Minibinder design against a cAMP-binding protein from Pseudomonadota

The binder covers a mostly helical surface of this bacterial cAMP-binding protein, where methionines, aliphatic side chains and aromatic rings lie among charged and polar residues. It is 64 residues long and meets that surface with two helices and the loop between them. Nothing here is measured in a laboratory: structures and outcomes alike are computer predictions.

Target sequence: MNLIELFRHETDVAAIPAGQAVFRAGEPGNVMYVLISGTADVMVGDVVVERAEPGALLGEMALVEHAPRTATVTAVRDCVLVPIDAARFHFLVQQTPYFATHVMKVMAERLRKMDLRLLEAQAKKPG

Starting binder: QPILNKKEAQEDQHKDLMEVVKALKASGHIVAKLETAKFLRKILKSAKDPYFDPVIKQLDEILN

Co-folded model of the target and the binder:
Amino acid sequence: MNLIELFRHETDVAAIPAGQAVFRAGEPGNVMYVLISGTADVMVGDVVVERAEPGALLGEMALVEHAPRTATVTAVRDCVLVPIDAARFHFLVQQTPYFATHVMKVMAERLRKMDLRLLEAQAKKPG
Amino acid sequence: QPILNKKEAQEDQHKDLMEVVKALKASGHIVAKLETAKFLRKILKSAKDPYFDPVIKQLDEILN
């Protein structure tokens, strides 16, 4: 089971047309998102650092720290996202079995991808 | 059976938790590791389930 399946009957969604930002770097943020459909680019400065696909988490650090967004997320295709603020996050953790587990699995997969990119960068450095 | 399904779900959850712990401990991406550990710690504490206490302890060790 993944986060998309967990939210497949969810009606509290944000629809972001292609070309529009989900959020921009420097903005205050108190909401994370789960990408349900579409694709989005995660940008730091002018550099795309991640292409987000359905099941991805976006803006999750807003729930840990009171800090401005560090990246801009822009819809590449029309996106449907589930917005999760701190209160909803705590509710889901307590009331929805496996929500924490699903988030942990997504975070572990993201970290594994980052480790692979780090290894690739190290392999290219000698040349 | 609800009891059997619940036990199977807890065993799958334990396996998934161990996969997360393994990935964190093996990661060489220090910034991502610390950010992930901070977020996961917050999630697990919010669950208020003693089943996660050993994982929270491991996350605390990673974070100092």
């Amino acid at each position: 089971m993944n986060l998309i399946e967990l939210f497949r009957h969810e009606t509290d969604v944000a629809a972001i047309p292609a070309g529009q930002a989900v959020f921009r770097a420097g903005e205050p943020g108190n909401v994370m998102y789960v990408l349900i459909s579409g694709t989005a680019d995660v940008m730091v400065g002018d550099v795309v650092v991640e292409r987000a696909e359905p099941g991805a988490l976006l803006g999750e650090m807003a729930l840990v720290e009171h800090a401005p967004r560090t990246a801009t997320v822009t819809a590449v295709r029309d996106c449907v996202l589930v917005p999760i603020d701190a209160a909803r996050f705590h509710f889901l953790v307590q009331q929805t079995p496996y929500f924490a587990t699903h988030v942990m699995k997504v975070m572990a997969e993201r970290l594994r991808k980052m480790d692979l990119r780090l290894l690739e960068a190290q392999a290219k450095k000698p040349g | 059976q609800p009891i059997l399904n619940k036990k199977e779900a807890q065993e799958d959850q334990h396996k998934d938790l161990m996969e997360v712990v393994k990935a964190l401990k093996a990661s060489g991406h220090i910034v991502a590791k610390l950010e992930t550990a901070k977020f996961l710690r917050k999630i697990l504490k919010s669950a208020k389930d003693p089943y996660f206490d050993p994982v929270i302890k491991q996350l605390d060790e990673i974070l100092n």

Each round makes replacements in the reference, meaning the best binder design so far, and is judged against it.

1. K to F at position 42, in the second helix, is predicted to improve binding. The lysine rests against target V64 alone, whereas the phenylalanine also reaches L63, F89 and H90. The ring probably helps by covering a largely nonpolar patch that a flexible, charged side chain leaves open. This design becomes the reference.

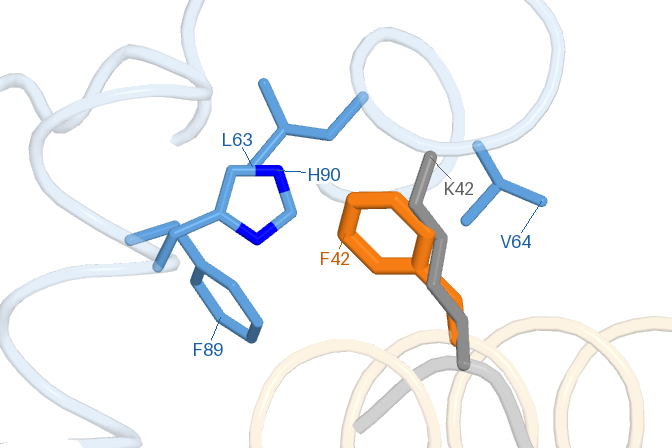
K to F at position 42, with the old side chain gray, the new one orange and target L63, V64, F89 and H90 blue. Each close-up shows one of several predicted models, with close polar atoms joined by dashes; the text counts only contacts that most of the models share.

2. S to K at position 27, in the connecting loop, gives a poorer predicted binder. The serine lies against target L111 and hydrogen-bonds to D115, while the variant cannot be placed reliably. Although lysine could in principle pair with that aspartate, it may be too long for this spot. The reference keeps S27.

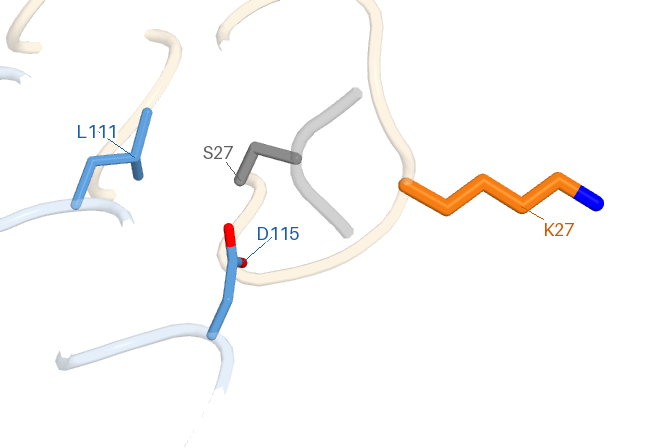
S to K at position 27, laid onto the reference pose beside target L111 and D115.

3. Q to I at position 13, in the first helix, comes out ahead in the prediction. A hydrogen bond to the backbone of target P97 gives way to a faint contact with T101, which hardly explains the gain. Shifts elsewhere may contribute: binder L4 meets target Y98, and binder E19 forms a salt bridge with target R112 as binder D16 loses its bridge to target K105. I13 is carried forward.

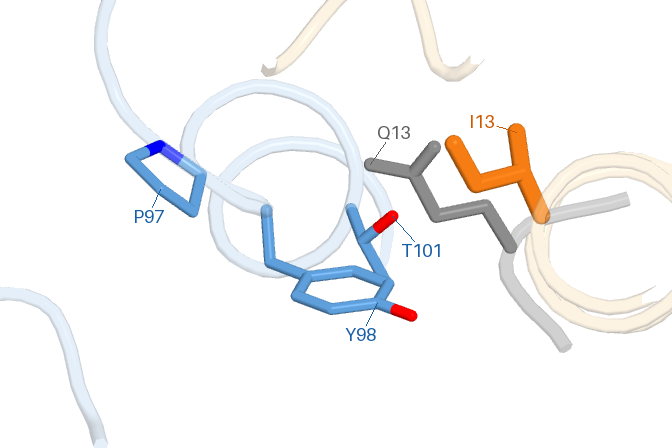
Q to I at position 13, near target P97, Y98 and T101.

4. Together, P to T at position 2, E to W at position 19 and F to W at position 39 are predicted to impair binding severely. In the reference, P2 grazes target Y98, E19 pairs with target R112, and F39 sits among target M32, E60, V64, F89, V103 and M107. No dependable complex emerges for the variant. Tryptophan may overfill the pocket around binder F39, but the other replacements could share the blame. None is kept.

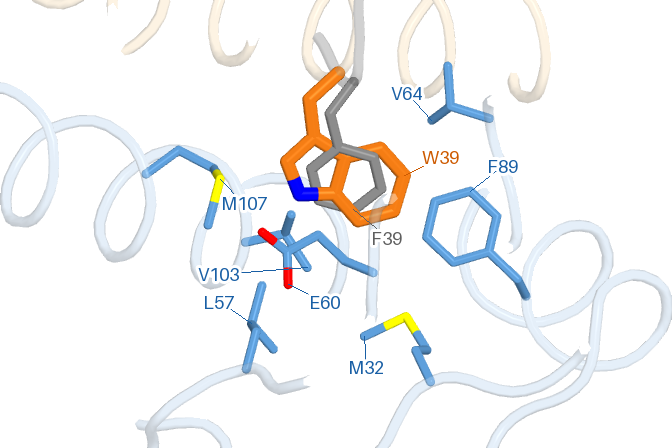
F to W at position 39, among target residues including M32, V64, F89 and M107.

5. F to E at position 39, in the second helix, makes a far poorer predicted binder. The variant has no trustworthy placement, so its contacts are unknown. The likely cost is removing a ring from a mostly hydrophobic pocket while bringing a negative charge close to target E60. F39 stays.

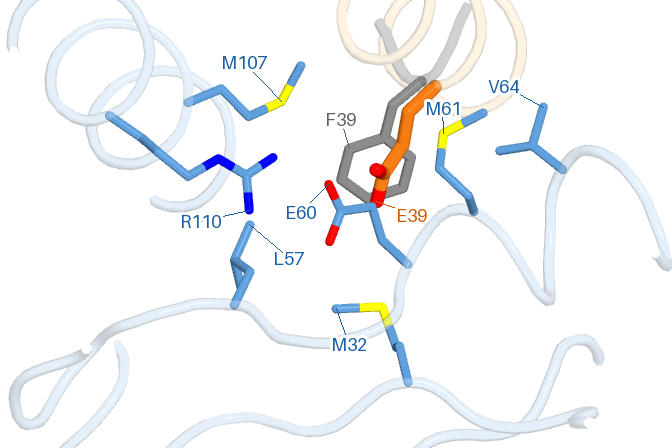
F to E at position 39, overlaid on the reference pose near target M32, E60, V64 and M107.

6. With P to K at position 2, H to N at position 29 and I to L at position 43, the design falls behind in the prediction. Binder H29 lies against target M114 and L118 and makes a backbone hydrogen bond with D115. The asparagine only skims this area, and binder G28 also loses its bond to target D115. The leucine still meets target F89 and V103, so the loosened loop is a plausible cause, though not an isolated one. The reference stands.

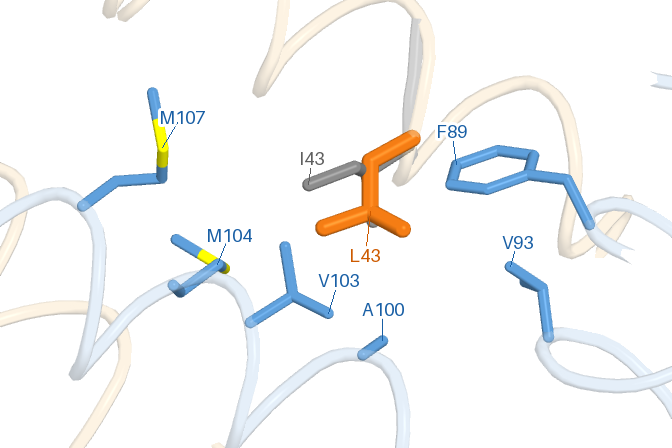
I to L at position 43, facing target F89, A100, V103 and M107.

7. D to L at position 12 and I to L at position 43 are jointly predicted to boost binding greatly. Where the aspartate hardly reaches target Y98, binder L12 settles against target P97, Y98 and T101, and the binder's N-terminus gains contacts with that same tyrosine. Binder L43 keeps target F89 and V103 while exchanging M107 for V93 and M104. Covering the proline and tyrosine rings with a nonpolar side chain looks favorable, but neither replacement is tested alone. Both enter the reference.

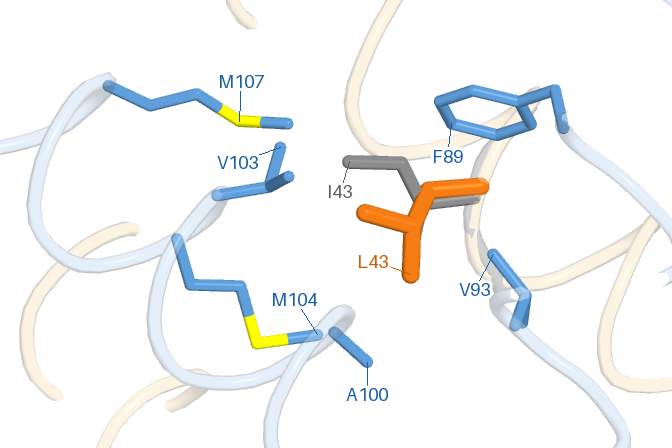
I to L at position 43, with target F89, V93, V103 and M104.

8. L to A at position 17, E to Q at position 19 and A to K at position 23, all in the first helix, yield a better predicted binder. Binder A17 retains little of the leucine's contact with target M104, and binder Q19 gives up the salt bridge to target R112. Position 23 shifts its contact from target R112 to A108. These changes, mostly losses, do not explain the improvement. All three replacements are carried forward.

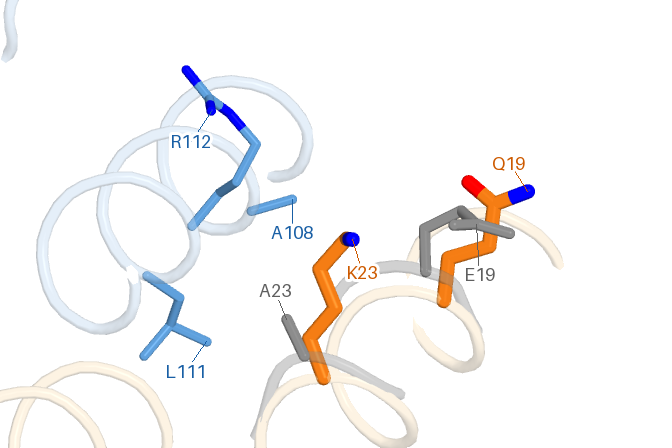
A to K at position 23 and E to Q at position 19, near target A108, L111 and R112.

9. F to L at position 39 with L to G at position 43 is predicted to diminish binding sharply. Binder L39 holds target E60, V64 and M107 but no longer reaches M32, L57, F89 or V103. The glycine keeps only traces of contact with target F89 and V93. Together they probably hollow out the hydrophobic core of the interface, and glycine may also destabilize the second helix. Both are dropped.

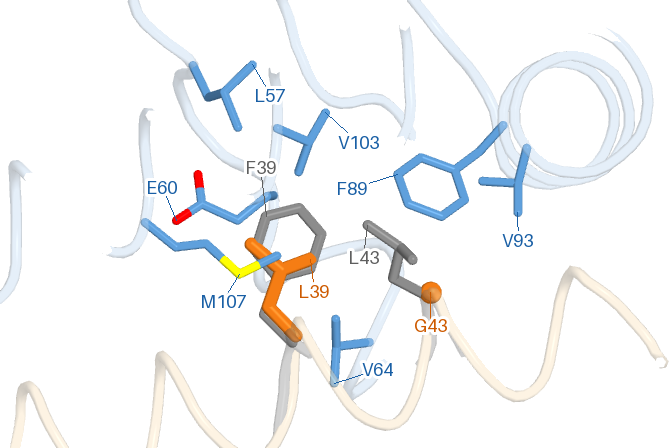
F to L at position 39 and L to G at position 43, with target V64, F89, V93 and M107.

10. I to V at position 13 plus A to D at position 17 comes out far behind in the prediction. In the current reference, I13 nestles against target P97, A100 and M104, and A17 sits just within reach of that methionine. The variant's position on the target is uncertain. A shorter side chain and a new charge beside this nonpolar patch could each be costly. The reference is unchanged.

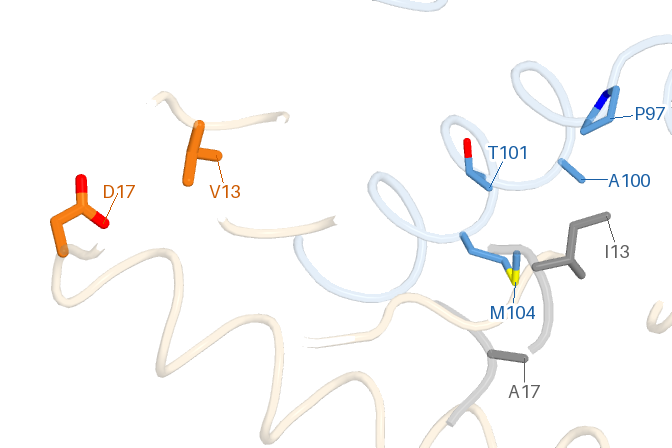
I to V at position 13 and A to D at position 17, laid onto the reference pose by target P97, A100 and M104.

11. F to S at position 42 is predicted to impair binding heavily. Serine keeps target V64 but loses L63, F89 and H90, and the binder's N-terminus also sheds contacts with target P97 and Y98. As in round 1, a single replacement suggests that this position needs a large nonpolar surface. F42 is retained.

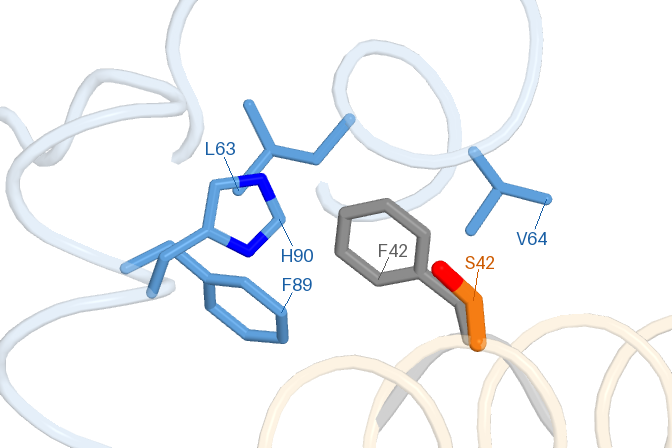
F to S at position 42, opposite target L63, V64, F89 and H90.

12. Combining L to N at position 4, I to L at position 13 and F to Y at position 39 produces a poorer predicted binder. The asparagine lets go of target P97 and Y98, while binder L13 keeps the isoleucine's partners. The tyrosine loses target M32 and L57, perhaps because its hydroxyl suits that nonpolar part of the pocket badly. The effects cannot be separated, and the variant is set aside.

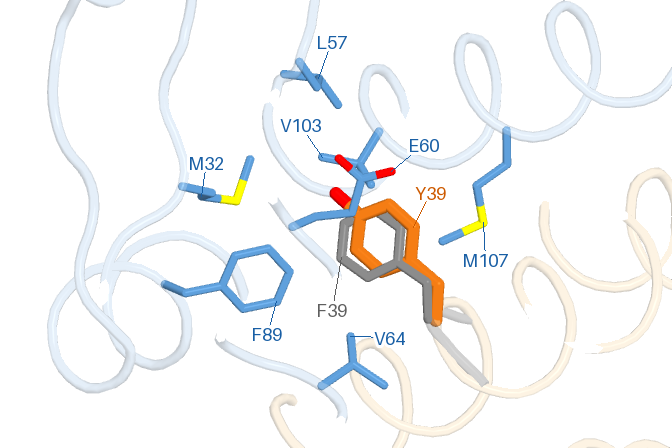
F to Y at position 39, amid target M32, L57, F89 and V103.

13. D to T at position 16, in the first helix, leaves predicted binding about the same. Both side chains lean on target T101 and M104, which suggests that the negative charge matters little in this design. The reference keeps D16.

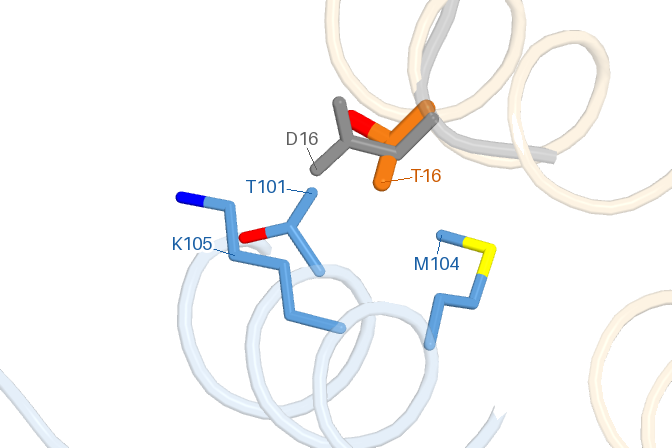
D to T at position 16, beside target T101, M104 and K105.

14. I to S at position 13, F to L at position 42 and A to N at position 47 put the design far behind in the prediction. The serine hydrogen-bonds to target T101 in place of nonpolar contacts with P97, A100 and M104. The leucine falls short of target H90, and position 47 stays at the fringe near target V93. Lost hydrophobic burial on both helices probably outweighs the new bond. None of these is adopted.

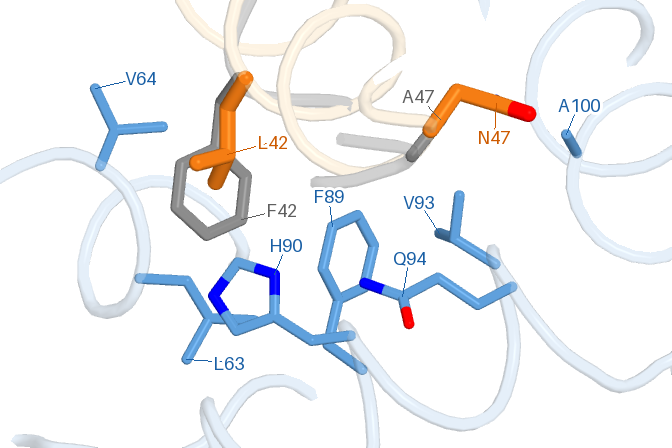
F to L at position 42 and A to N at position 47, with target F89, H90, V93 and Q94.

15. Q to L at position 1, V to I at position 20 and S to R at position 27 are predicted to diminish binding greatly. The leucine adds a contact with target M1, and the isoleucine preserves those with target M104 and M107. The arginine touches target D115, but the hydrogen bonds to it from binder positions 27, 28 and 29 disappear. Taken with round 2, this suggests that a long basic side chain disturbs the loop. The reference holds.

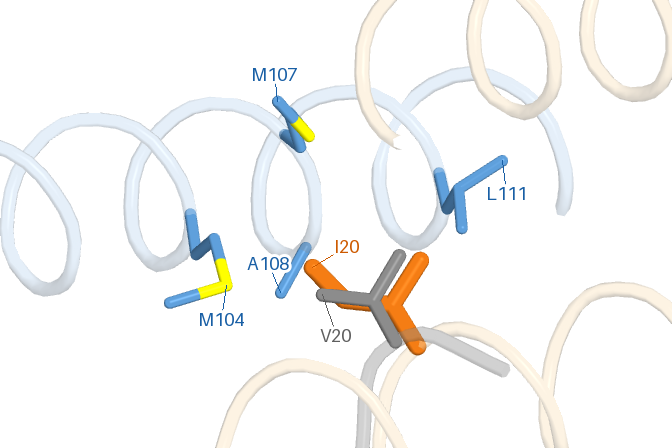
V to I at position 20, near target M104, M107, A108 and L111.

16. F to I at position 42 and L to I at position 43 result in a much poorer predicted binder. Binder I42 reaches only target V64, losing L63, F89 and H90, while binder I43 loses target V93. Hydrophobicity alone seems insufficient here, since these beta-branched side chains cover less of the patch. F42 and L43 remain.

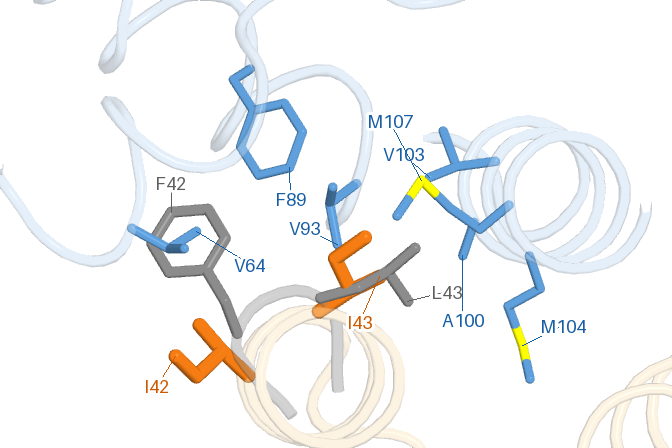
F to I at position 42 and L to I at position 43, against target V64, F89, V93 and V103.

17. K to R at position 23, H to F at position 29 and L to A at position 43 are predicted to impair binding strongly. The arginine adds contacts with target L111 and R112, but the phenylalanine loses the histidine's hold on target M114, D115 and L118. The alanine keeps target F89 while giving up V93, A100 and V103. A detached loop and an underfilled core may both contribute. The variant is discarded.

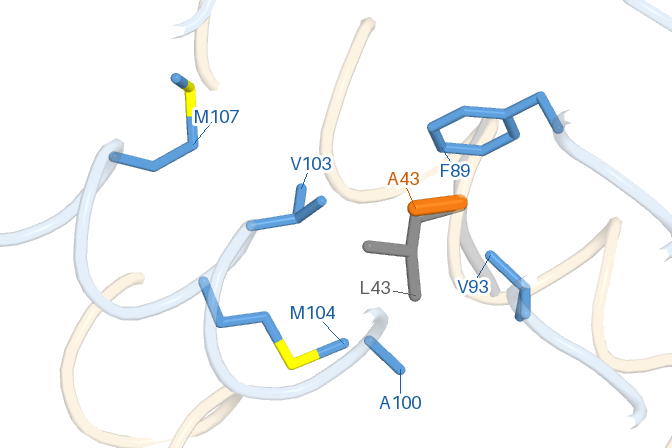
L to A at position 43, beside target F89, V93, A100 and V103.

18. L to M at position 12 comes out roughly level in the prediction. Methionine covers target Y98 and T101 as leucine does and adds P97, which binder L4 releases. Either nonpolar side chain appears to serve, and L12 stays.

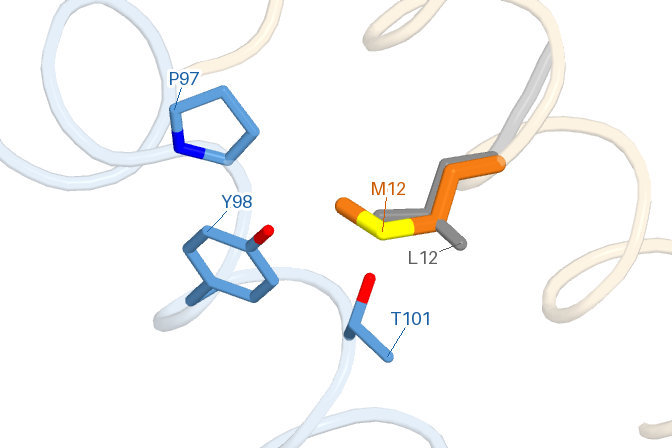
L to M at position 12, next to target P97, Y98 and T101.

The best design overall is the reference from round 8, a far better predicted binder than the start, with a confidently modelled interface. It carries L12, I13, A17, Q19, K23, F42 and L43.

Final binder: QPILNKKEAQELIHKDAMQVVKKLKASGHIVAKLETAKFLRFLLKSAKDPYFDPVIKQLDEILN

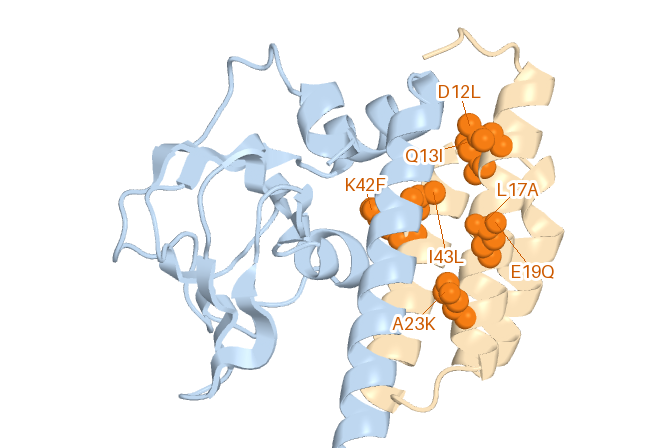
The final complex, with the target pale blue, the binder pale orange and side chains that differ from the start as orange spheres.

The predictions favor a binder whose second helix fills the hydrophobic surface around target V64, F89, V103 and M107. Phenylalanine is preferred at binder positions 39 and 42, where the single replacements tried, glutamate at 39 and serine at 42, are very costly. Designs with other aromatic or aliphatic residues at these positions also fall behind, though always alongside further changes. Leucine suits position 43, with the same caveat, and glycine or alanine there is best avoided.

On the first helix, the predictions favor nonpolar side chains facing target P97, Y98 and M104: leucine or methionine at binder position 12 and isoleucine at 13. Position 16 accepts aspartate or threonine, while an acid at 17 is suspect. In the connecting loop, they favor binder S27, G28 and H29, which hydrogen-bond to target D115. Long basic residues at 27 are best avoided, and every variant seen to lose those loop bonds is a poorer predicted binder.